Client: My target is a SET domain-containing protein-lysine N-methyltransferase: MDVSTYISQKGKKGAKSKIEGRGLLAVKPIKKGEIVAIKGGHIIDWETLKKHEKLIGASYLQIADDFILAPLTKSEIDKVMMFLNHSCSPNVGVRGEITFVAMRDIKAGEELTIDYAMIDDNNYRMKCSCGARNCRKVVTGKDWKRKDLQRKYGNYFSTFLLAKIKREK

My starting nanobody is: EVQLVESGGGLVQAGGSLRLSCAASGSVYRIPAQGWYRQAPGKQRVVVASIGLLGTTFYSNSVKGRFTISRDNAKNTVYLQMNSLKPEDTAVYYCWLKSWSKAEYWGQGTQVTVSS

Co-folded model of the target and the binder:
Amino acid sequence: MDVSTYISQKGKKGAKSKIEGRGLLAVKPIKKGEIVAIKGGHIIDWETLKKHEKLIGASYLQIADDFILAPLTKSEIDKVMMFLNHSCSPNVGVRGEITFVAMRDIKAGEELTIDYAMIDDNNYRMKCSCGARNCRKVVTGKDWKRKDLQRKYGNYFSTFLLAKIKREK
Amino acid sequence: EVQLVESGGGLVQAGGSLRLSCAASGSVYRIPAQGWYRQAPGKQRVVVASIGLLGTTFYSNSVKGRFTISRDNAKNTVYLQMNSLKPEDTAVYYCWLKSWSKAEYWGQGTQVTVSS
Repeated sequence: MDVSTYISQKGKKGAKSKIEGRGLLAVKPIKKGEIVAIKGGHIIDWETLKKHEKLIGASYLQIADDFILAPLTKSEIDKVMMFLNHSCSPNVGVRGEITFVAMRDIKAGEELTIDYAMIDDNNYRMKCSCGARNCRKVVTGKDWKRKDLQRKYGNYFSTFLLAKIKREK
Repeated sequence: EVQLVESGGGLVQAGGSLRLSCAASGSVYRIPAQGWYRQAPGKQRVVVASIGLLGTTFYSNSVKGRFTISRDNAKNTVYLQMNSLKPEDTAVYYCWLKSWSKAEYWGQGTQVTVSS
């Protein structure tokens, strides 16, 4: 098995995005609970990411405090990318660490999006203009701490974030 | 959509300093690279400096030690501090951003002119 990301046949990665650049687009209807992607890559630490930052860029997924999935060669980059853009009104959530599922029924033509609060625990802080009515305007790598998002997304956070949320209770 | 707006260019005497700013608008998350290119008259656009997602910087050999790139994530703004300017630094300076989806965005450019 190579390190390729699985993308559902109902999705098209790399399509033009209304949010930013390229995205992941539903080309057929997707039912709630269906798997839309399973992230591939090599398991590396943050030190290794920094050494390979030019190659990897943002083509990684955090799976624990100290560990990430990432490509390590140029030929792997396109194989591992999911093209999931951030939205403050997402339709995709996480099951486990690497499995991405529809949180609701999704019509053909919709862009598949995730709230990065469900996957990040890092020092990111950026303005957001995703266009959602409920856009929080500033998105950070600590948004998983927000009680309103915890209620909104429930168990759709990645597992390592769910463990952190439970410890706060 | 992402838009980039440069400011801070102008005319300066050799040995002087300028600070360029580039404000990004739109949905800009996990930016793997942003920075500055320049294009002198009759020449190709070439990289001057860049800053990566984790803060790793790159400088072209011609500007090392004189130019400093920095980023203010709260303002979505990248800066280029240019010290000890030389006439050969005269160029149009372009802000550049590469998104996580590999889309590239460019500013309109700002003129920097260094007189002897």

How does it sit?

Consultant: The prediction finds no reliable placement for it. All structures and binding effects here are computed from modelled interfaces, not measured. Numbering is sequential along each chain, not by antibody convention.

Client: Does changing proline 32 to asparagine in CDR1 improve the fit?

Consultant: Yes, predicted binding improves, and this becomes the baseline. A definite pose emerges, with Asn32 against the target's Gly57 and hydrogen-bonded to its Ala58 backbone. Unlike proline, asparagine can donate hydrogen bonds, which probably suits this loop.

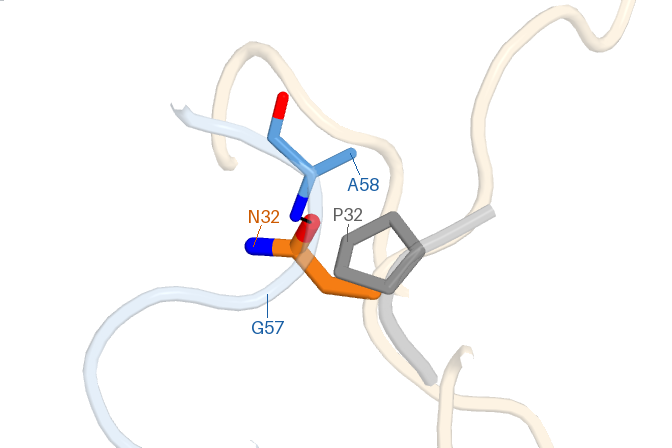
Proline 32 to asparagine near target Gly57 and Ala58, with the old side chain gray, the new orange and target residues blue. Throughout, dashed lines are the polar contacts of just the one model drawn; the discussion ignores those that don't recur across predictions.

Client: Tell me plainly whether serine 27 to arginine, in CDR1, helps or harms.

Consultant: It harms predicted binding, and the pose becomes uncertain. Ser27 hydrogen-bonds to the backbone of the target's Ser129 and Cys130, a close approach that may require a short side chain.

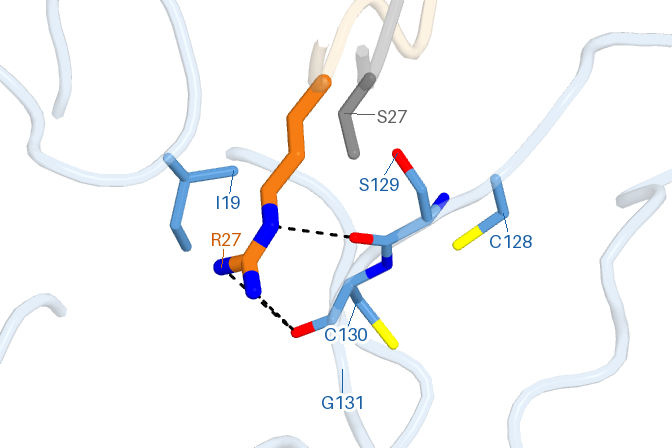
Serine 27 to arginine near target Ile19, Ser129 and Cys130.

Client: Is the design with arginine 30 to tryptophan and asparagine 32 to histidine predicted to bind more strongly?

Consultant: No, it appears far weaker, with no dependable pose. In CDR1, Arg30 forms a salt bridge with the target's Asp120, which tryptophan cannot. Asn32's bond is also at stake, so the blame can't be assigned.

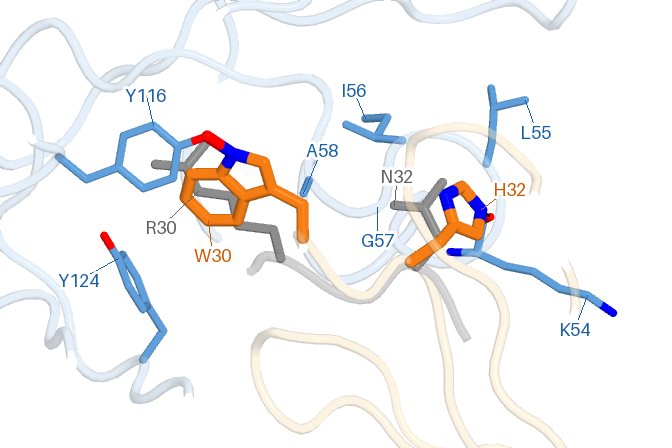
Arginine 30 to tryptophan and asparagine 32 to histidine near target Gly57, Ala58 and Tyr116.

Client: Do serine 27 to threonine and leucine 54 to glycine improve complementarity?

Consultant: No, modelled binding worsens sharply and the placement is unresolved. Glycine removes CDR2's side-chain packing against the target's helical Leu49, Lys50 and Glu53, while threonine may crowd position 27. Either could be responsible.

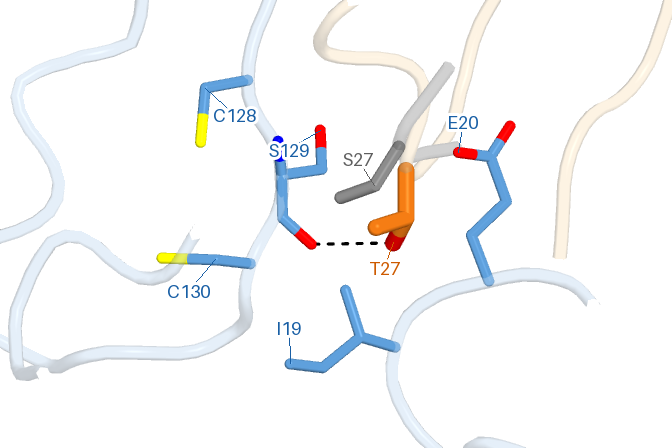
Serine 27 to threonine near target Ile19, Ser129 and Cys130.

Client: Does serine 99 to tyrosine, in CDR3, help or harm?

Consultant: It harms predicted binding badly, leaving no settled pose. Ser99 hydrogen-bonds to the target's Glu20. Tyrosine keeps a hydroxyl, but probably holds it too far out.

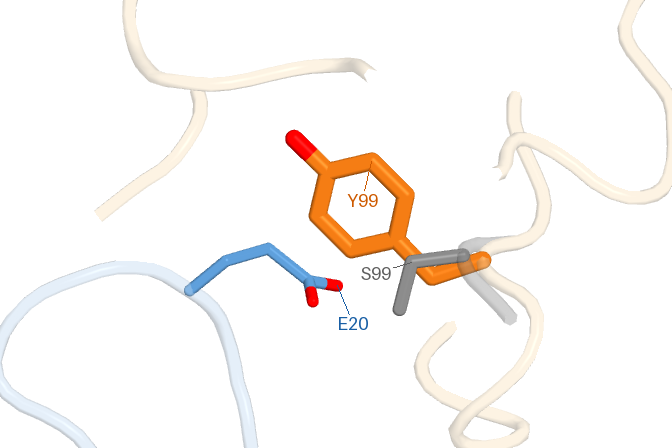
Serine 99 to tyrosine near target Glu20.

Client: Should glycine 55 to tyrosine, threonine 56 to isoleucine and serine 99 to asparagine strengthen binding?

Consultant: No, it appears much weaker, without a trustworthy placement. In CDR2, Gly55 grazes the target's Glu53 and Thr56 hydrogen-bonds to it. Isoleucine lacks that hydroxyl, though added bulk at 55 or 99 could also matter.

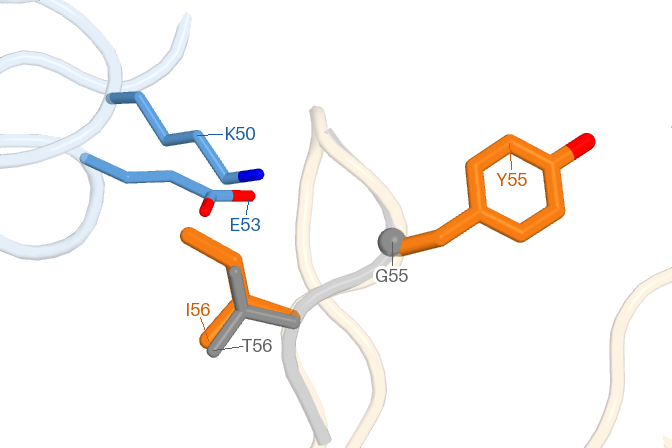
Threonine 56 to isoleucine and glycine 55 to tyrosine, laid onto the earlier pose near target Lys50 and Glu53.

Client: Does arginine 30 to isoleucine alone improve the fit?

Consultant: No, predicted binding falls steeply and the pose dissolves. Besides pairing with the target's Asp120, Arg30 rests against its Ala58 and Tyr116 and bonds to its Tyr60 backbone. Arginine's reach and charge both seem important.

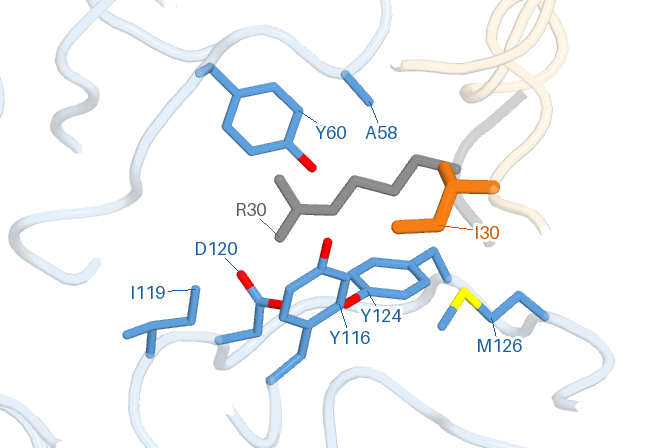
Arginine 30 to isoleucine near target Ala58, Tyr60, Tyr116 and Asp120.

Client: Plainly, does isoleucine 31 to lysine, in CDR1, help or harm?

Consultant: It does great harm in the prediction, and no clear pose remains. Ile31 has no consistent target contact, so the contacts don't explain this. It might support the loop's shape.

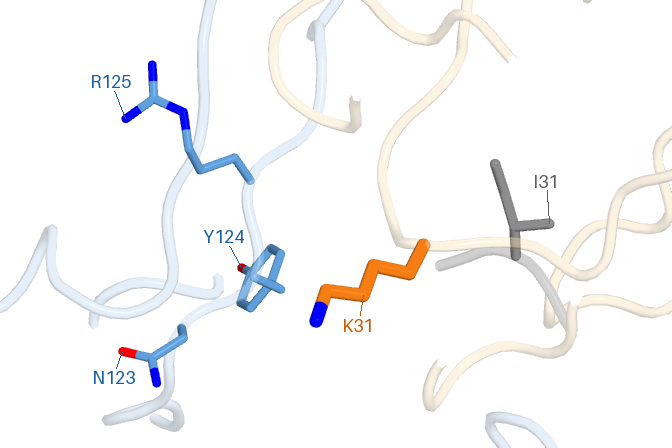
Isoleucine 31 to lysine near target Asn123, Tyr124 and Arg125.

Client: Is leucine 53 to phenylalanine, in CDR2, predicted to bind more strongly?

Consultant: Yes, it appears stronger and becomes the baseline. Phe53 keeps leucine's contacts with the target's Glu53, Gly57 and Ala58, and also reaches its Tyr60 and Tyr124. A flat ring plausibly suits those aromatic neighbours. The binder's Arg30 and Ile31 gain hydrogen bonds too.

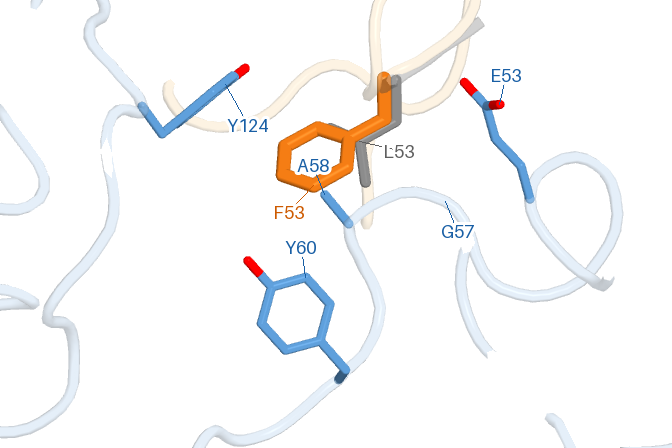
Leucine 53 to phenylalanine near target Ala58, Tyr60 and Tyr124.

Client: Does tryptophan 100 to glutamine, in CDR3, improve complementarity?

Consultant: No, predicted binding is essentially unchanged, so Trp100 stays. Glutamine gives up broad packing against the target's Ala58, Met81, Phe83, Leu84 and Asn85, but hydrogen-bonds to its Tyr116. The binder's Ser101 also gains a bond to target Glu20, so polar contacts may compensate.

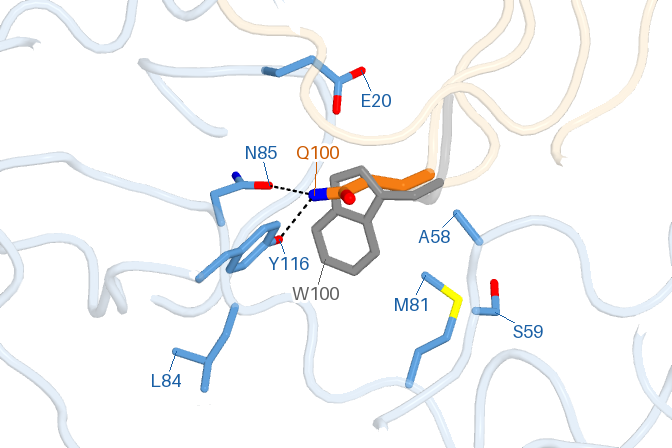
Tryptophan 100 to glutamine near target Met81, Leu84, Asn85 and Tyr116.

Client: Do phenylalanine 53 to glutamine, threonine 56 to histidine and serine 101 to tryptophan help or harm?

Consultant: They harm modelled binding severely, and the placement is doubtful. They remove the ring at 53, the hydroxyl bonded to target Glu53, and a small CDR3 residue bonded to target Arg22. Their effects can't be separated.

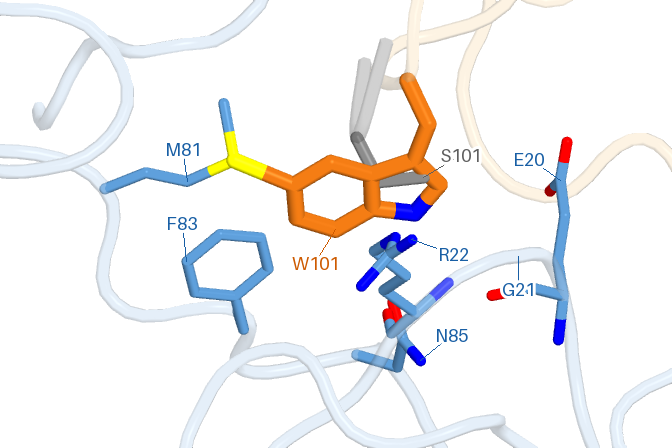
Serine 101 to tryptophan near target Glu20, Arg22 and Phe83.

Client: Is phenylalanine 53 to histidine expected to bind more strongly?

Consultant: No, it appears comparable, so Phe53 stays. Histidine keeps the same packing and adds a hydrogen bond to the target's Tyr60, though some bonds elsewhere disappear. Ring shape may matter more here than hydrophobicity.

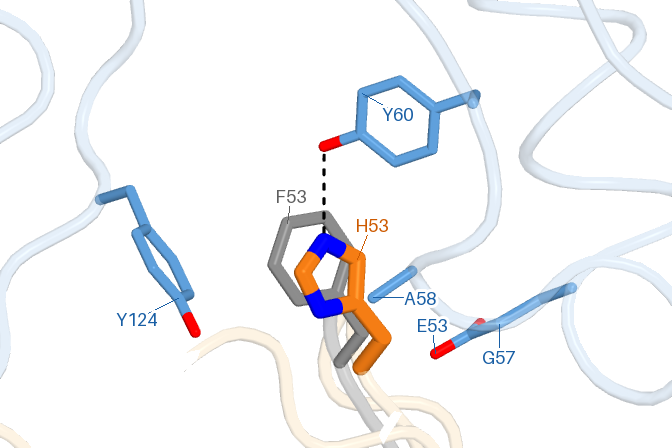
Phenylalanine 53 to histidine near target Tyr60 and Tyr124.

Client: Does serine 27 to glutamate improve the fit?

Consultant: No, predicted binding worsens. Glu27 bonds to the target's Cys130 backbone instead of its Ser129, and the binder's Asn73 loses a backbone bond to target Lys127. With both arginine and glutamate faring worse, length is a likelier problem than the sign of the charge.

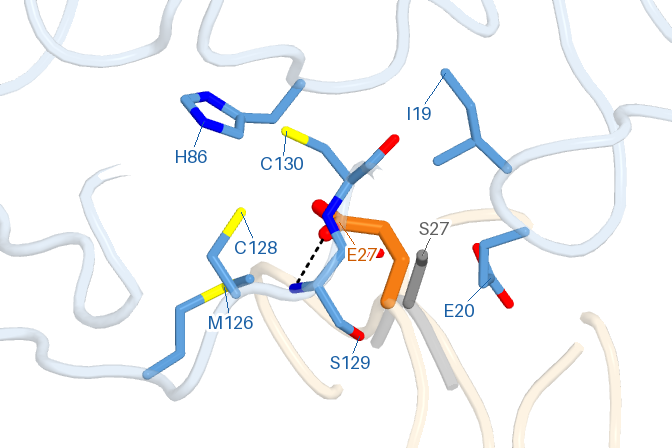
Serine 27 to glutamate near target Ile19, Ser129 and Cys130.

Client: Do serine 27 to tyrosine, tyrosine 29 to aspartate and isoleucine 31 to tyrosine help or harm?

Consultant: They harm predicted binding heavily, with no credible pose. Tyr29 nestles among the target's Ile19, His86, Tyr116, Met126, Cys128 and Cys130, a largely nonpolar patch that aspartate probably suits poorly. The other CDR1 changes may contribute.

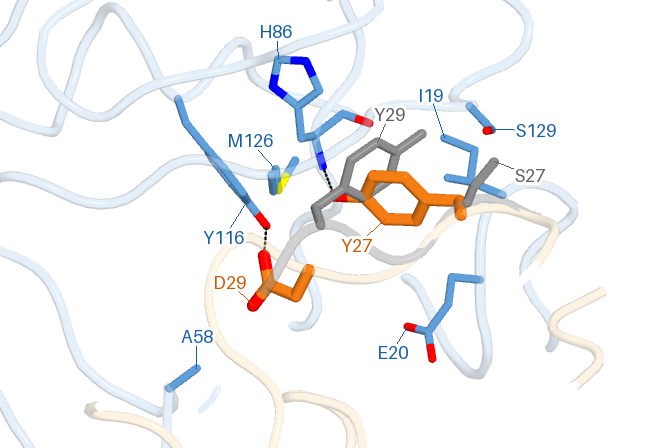
Tyrosine 29 to aspartate and serine 27 to tyrosine near target Ile19, His86, Met126 and Ser129.

Client: Is the design with valine 28 to isoleucine, glycine 52 to leucine and serine 101 to asparagine predicted to bind more strongly?

Consultant: Yes, it appears stronger, and all three changes join the baseline. Ile28 and Leu52 turn glancing contacts into packing, against target Glu20 and against target Glu53 and Lys54, respectively. Asn101 keeps serine's bonds to target Arg22 and adds bonds to Glu20. No single change can be credited, and the binder's Lys102 now lies near that like-charged Arg22.

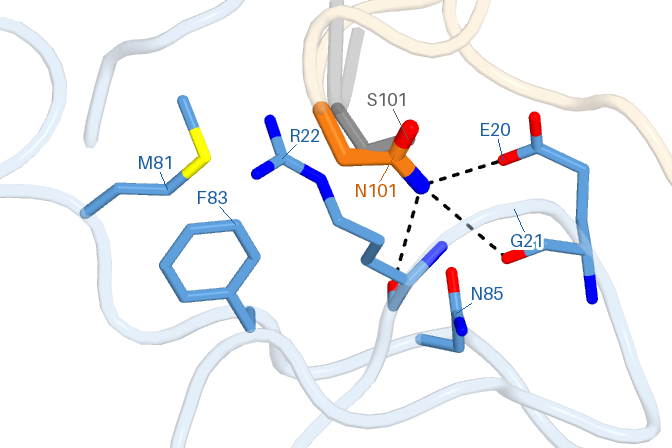
Serine 101 to asparagine near target Glu20, Arg22 and Phe83.

Client: Do alanine 33 to glutamate and lysine 102 to serine improve complementarity?

Consultant: Yes, predicted binding improves, and both are kept. Where alanine had no steady contact, CDR1's Glu33 forms a salt bridge with the target's Lys54. In CDR3, Ser102 sacrifices packing and a salt bridge to target Asp78, but removes the positive charge beside target Arg22. Either change could explain the gain.

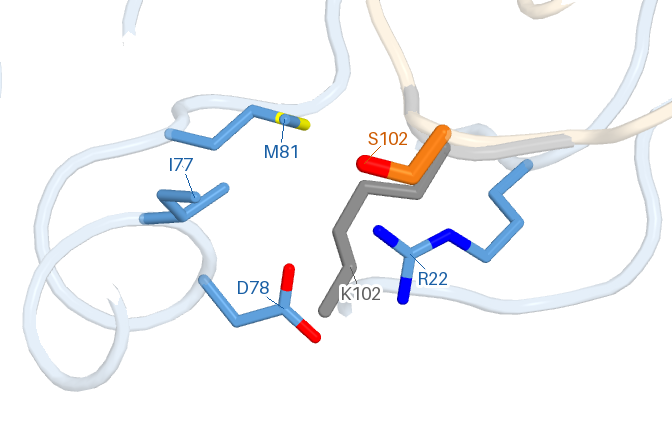
Lysine 102 to serine near target Arg22, Ile77 and Asp78.

Client: Which design is best overall?

Consultant: That one, with a confidently modelled interface and predicted binding far better than the start's: EVQLVESGGGLVQAGGSLRLSCAASGSIYRINEQGWYRQAPGKQRVVVASILFLGTTFYSNSVKGRFTISRDNAKNTVYLQMNSLKPEDTAVYYCWLKSWNSAEYWGQGTQVTVSS

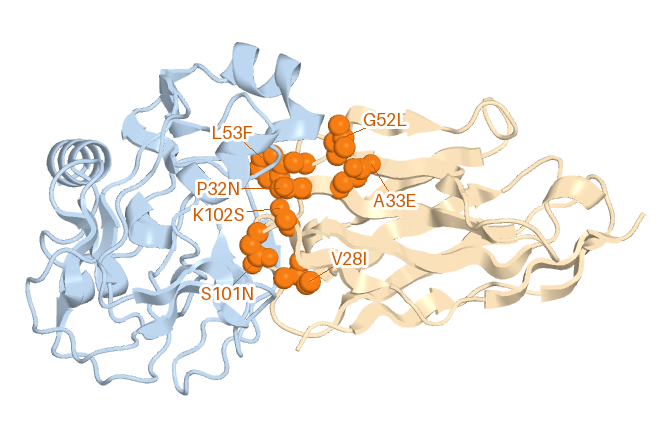
The final complex, with the target pale blue, the binder pale orange and side chains differing from the start as orange spheres.

Client: What does this target want from a binder?

Consultant: In CDR1, the predictions favor a small serine at 27 against target backbone, Tyr29 in the nonpolar patch, Arg30 reaching target Asp120, and Asn32 bonding to target Ala58. In CDR2, they favor a ring at 53 beside target Tyr60, with Leu54 and Thr56 against the helix. In CDR3, they favor small polar groups at 99 and 101 facing target Glu20, while 100 accepts tryptophan or glutamine. Ile28, Glu33, Leu52, Asn101 and Ser102 are supported only in combination. The predictions argue against long side chains at 27, losing Arg30, lysine at 31 and tyrosine at 99.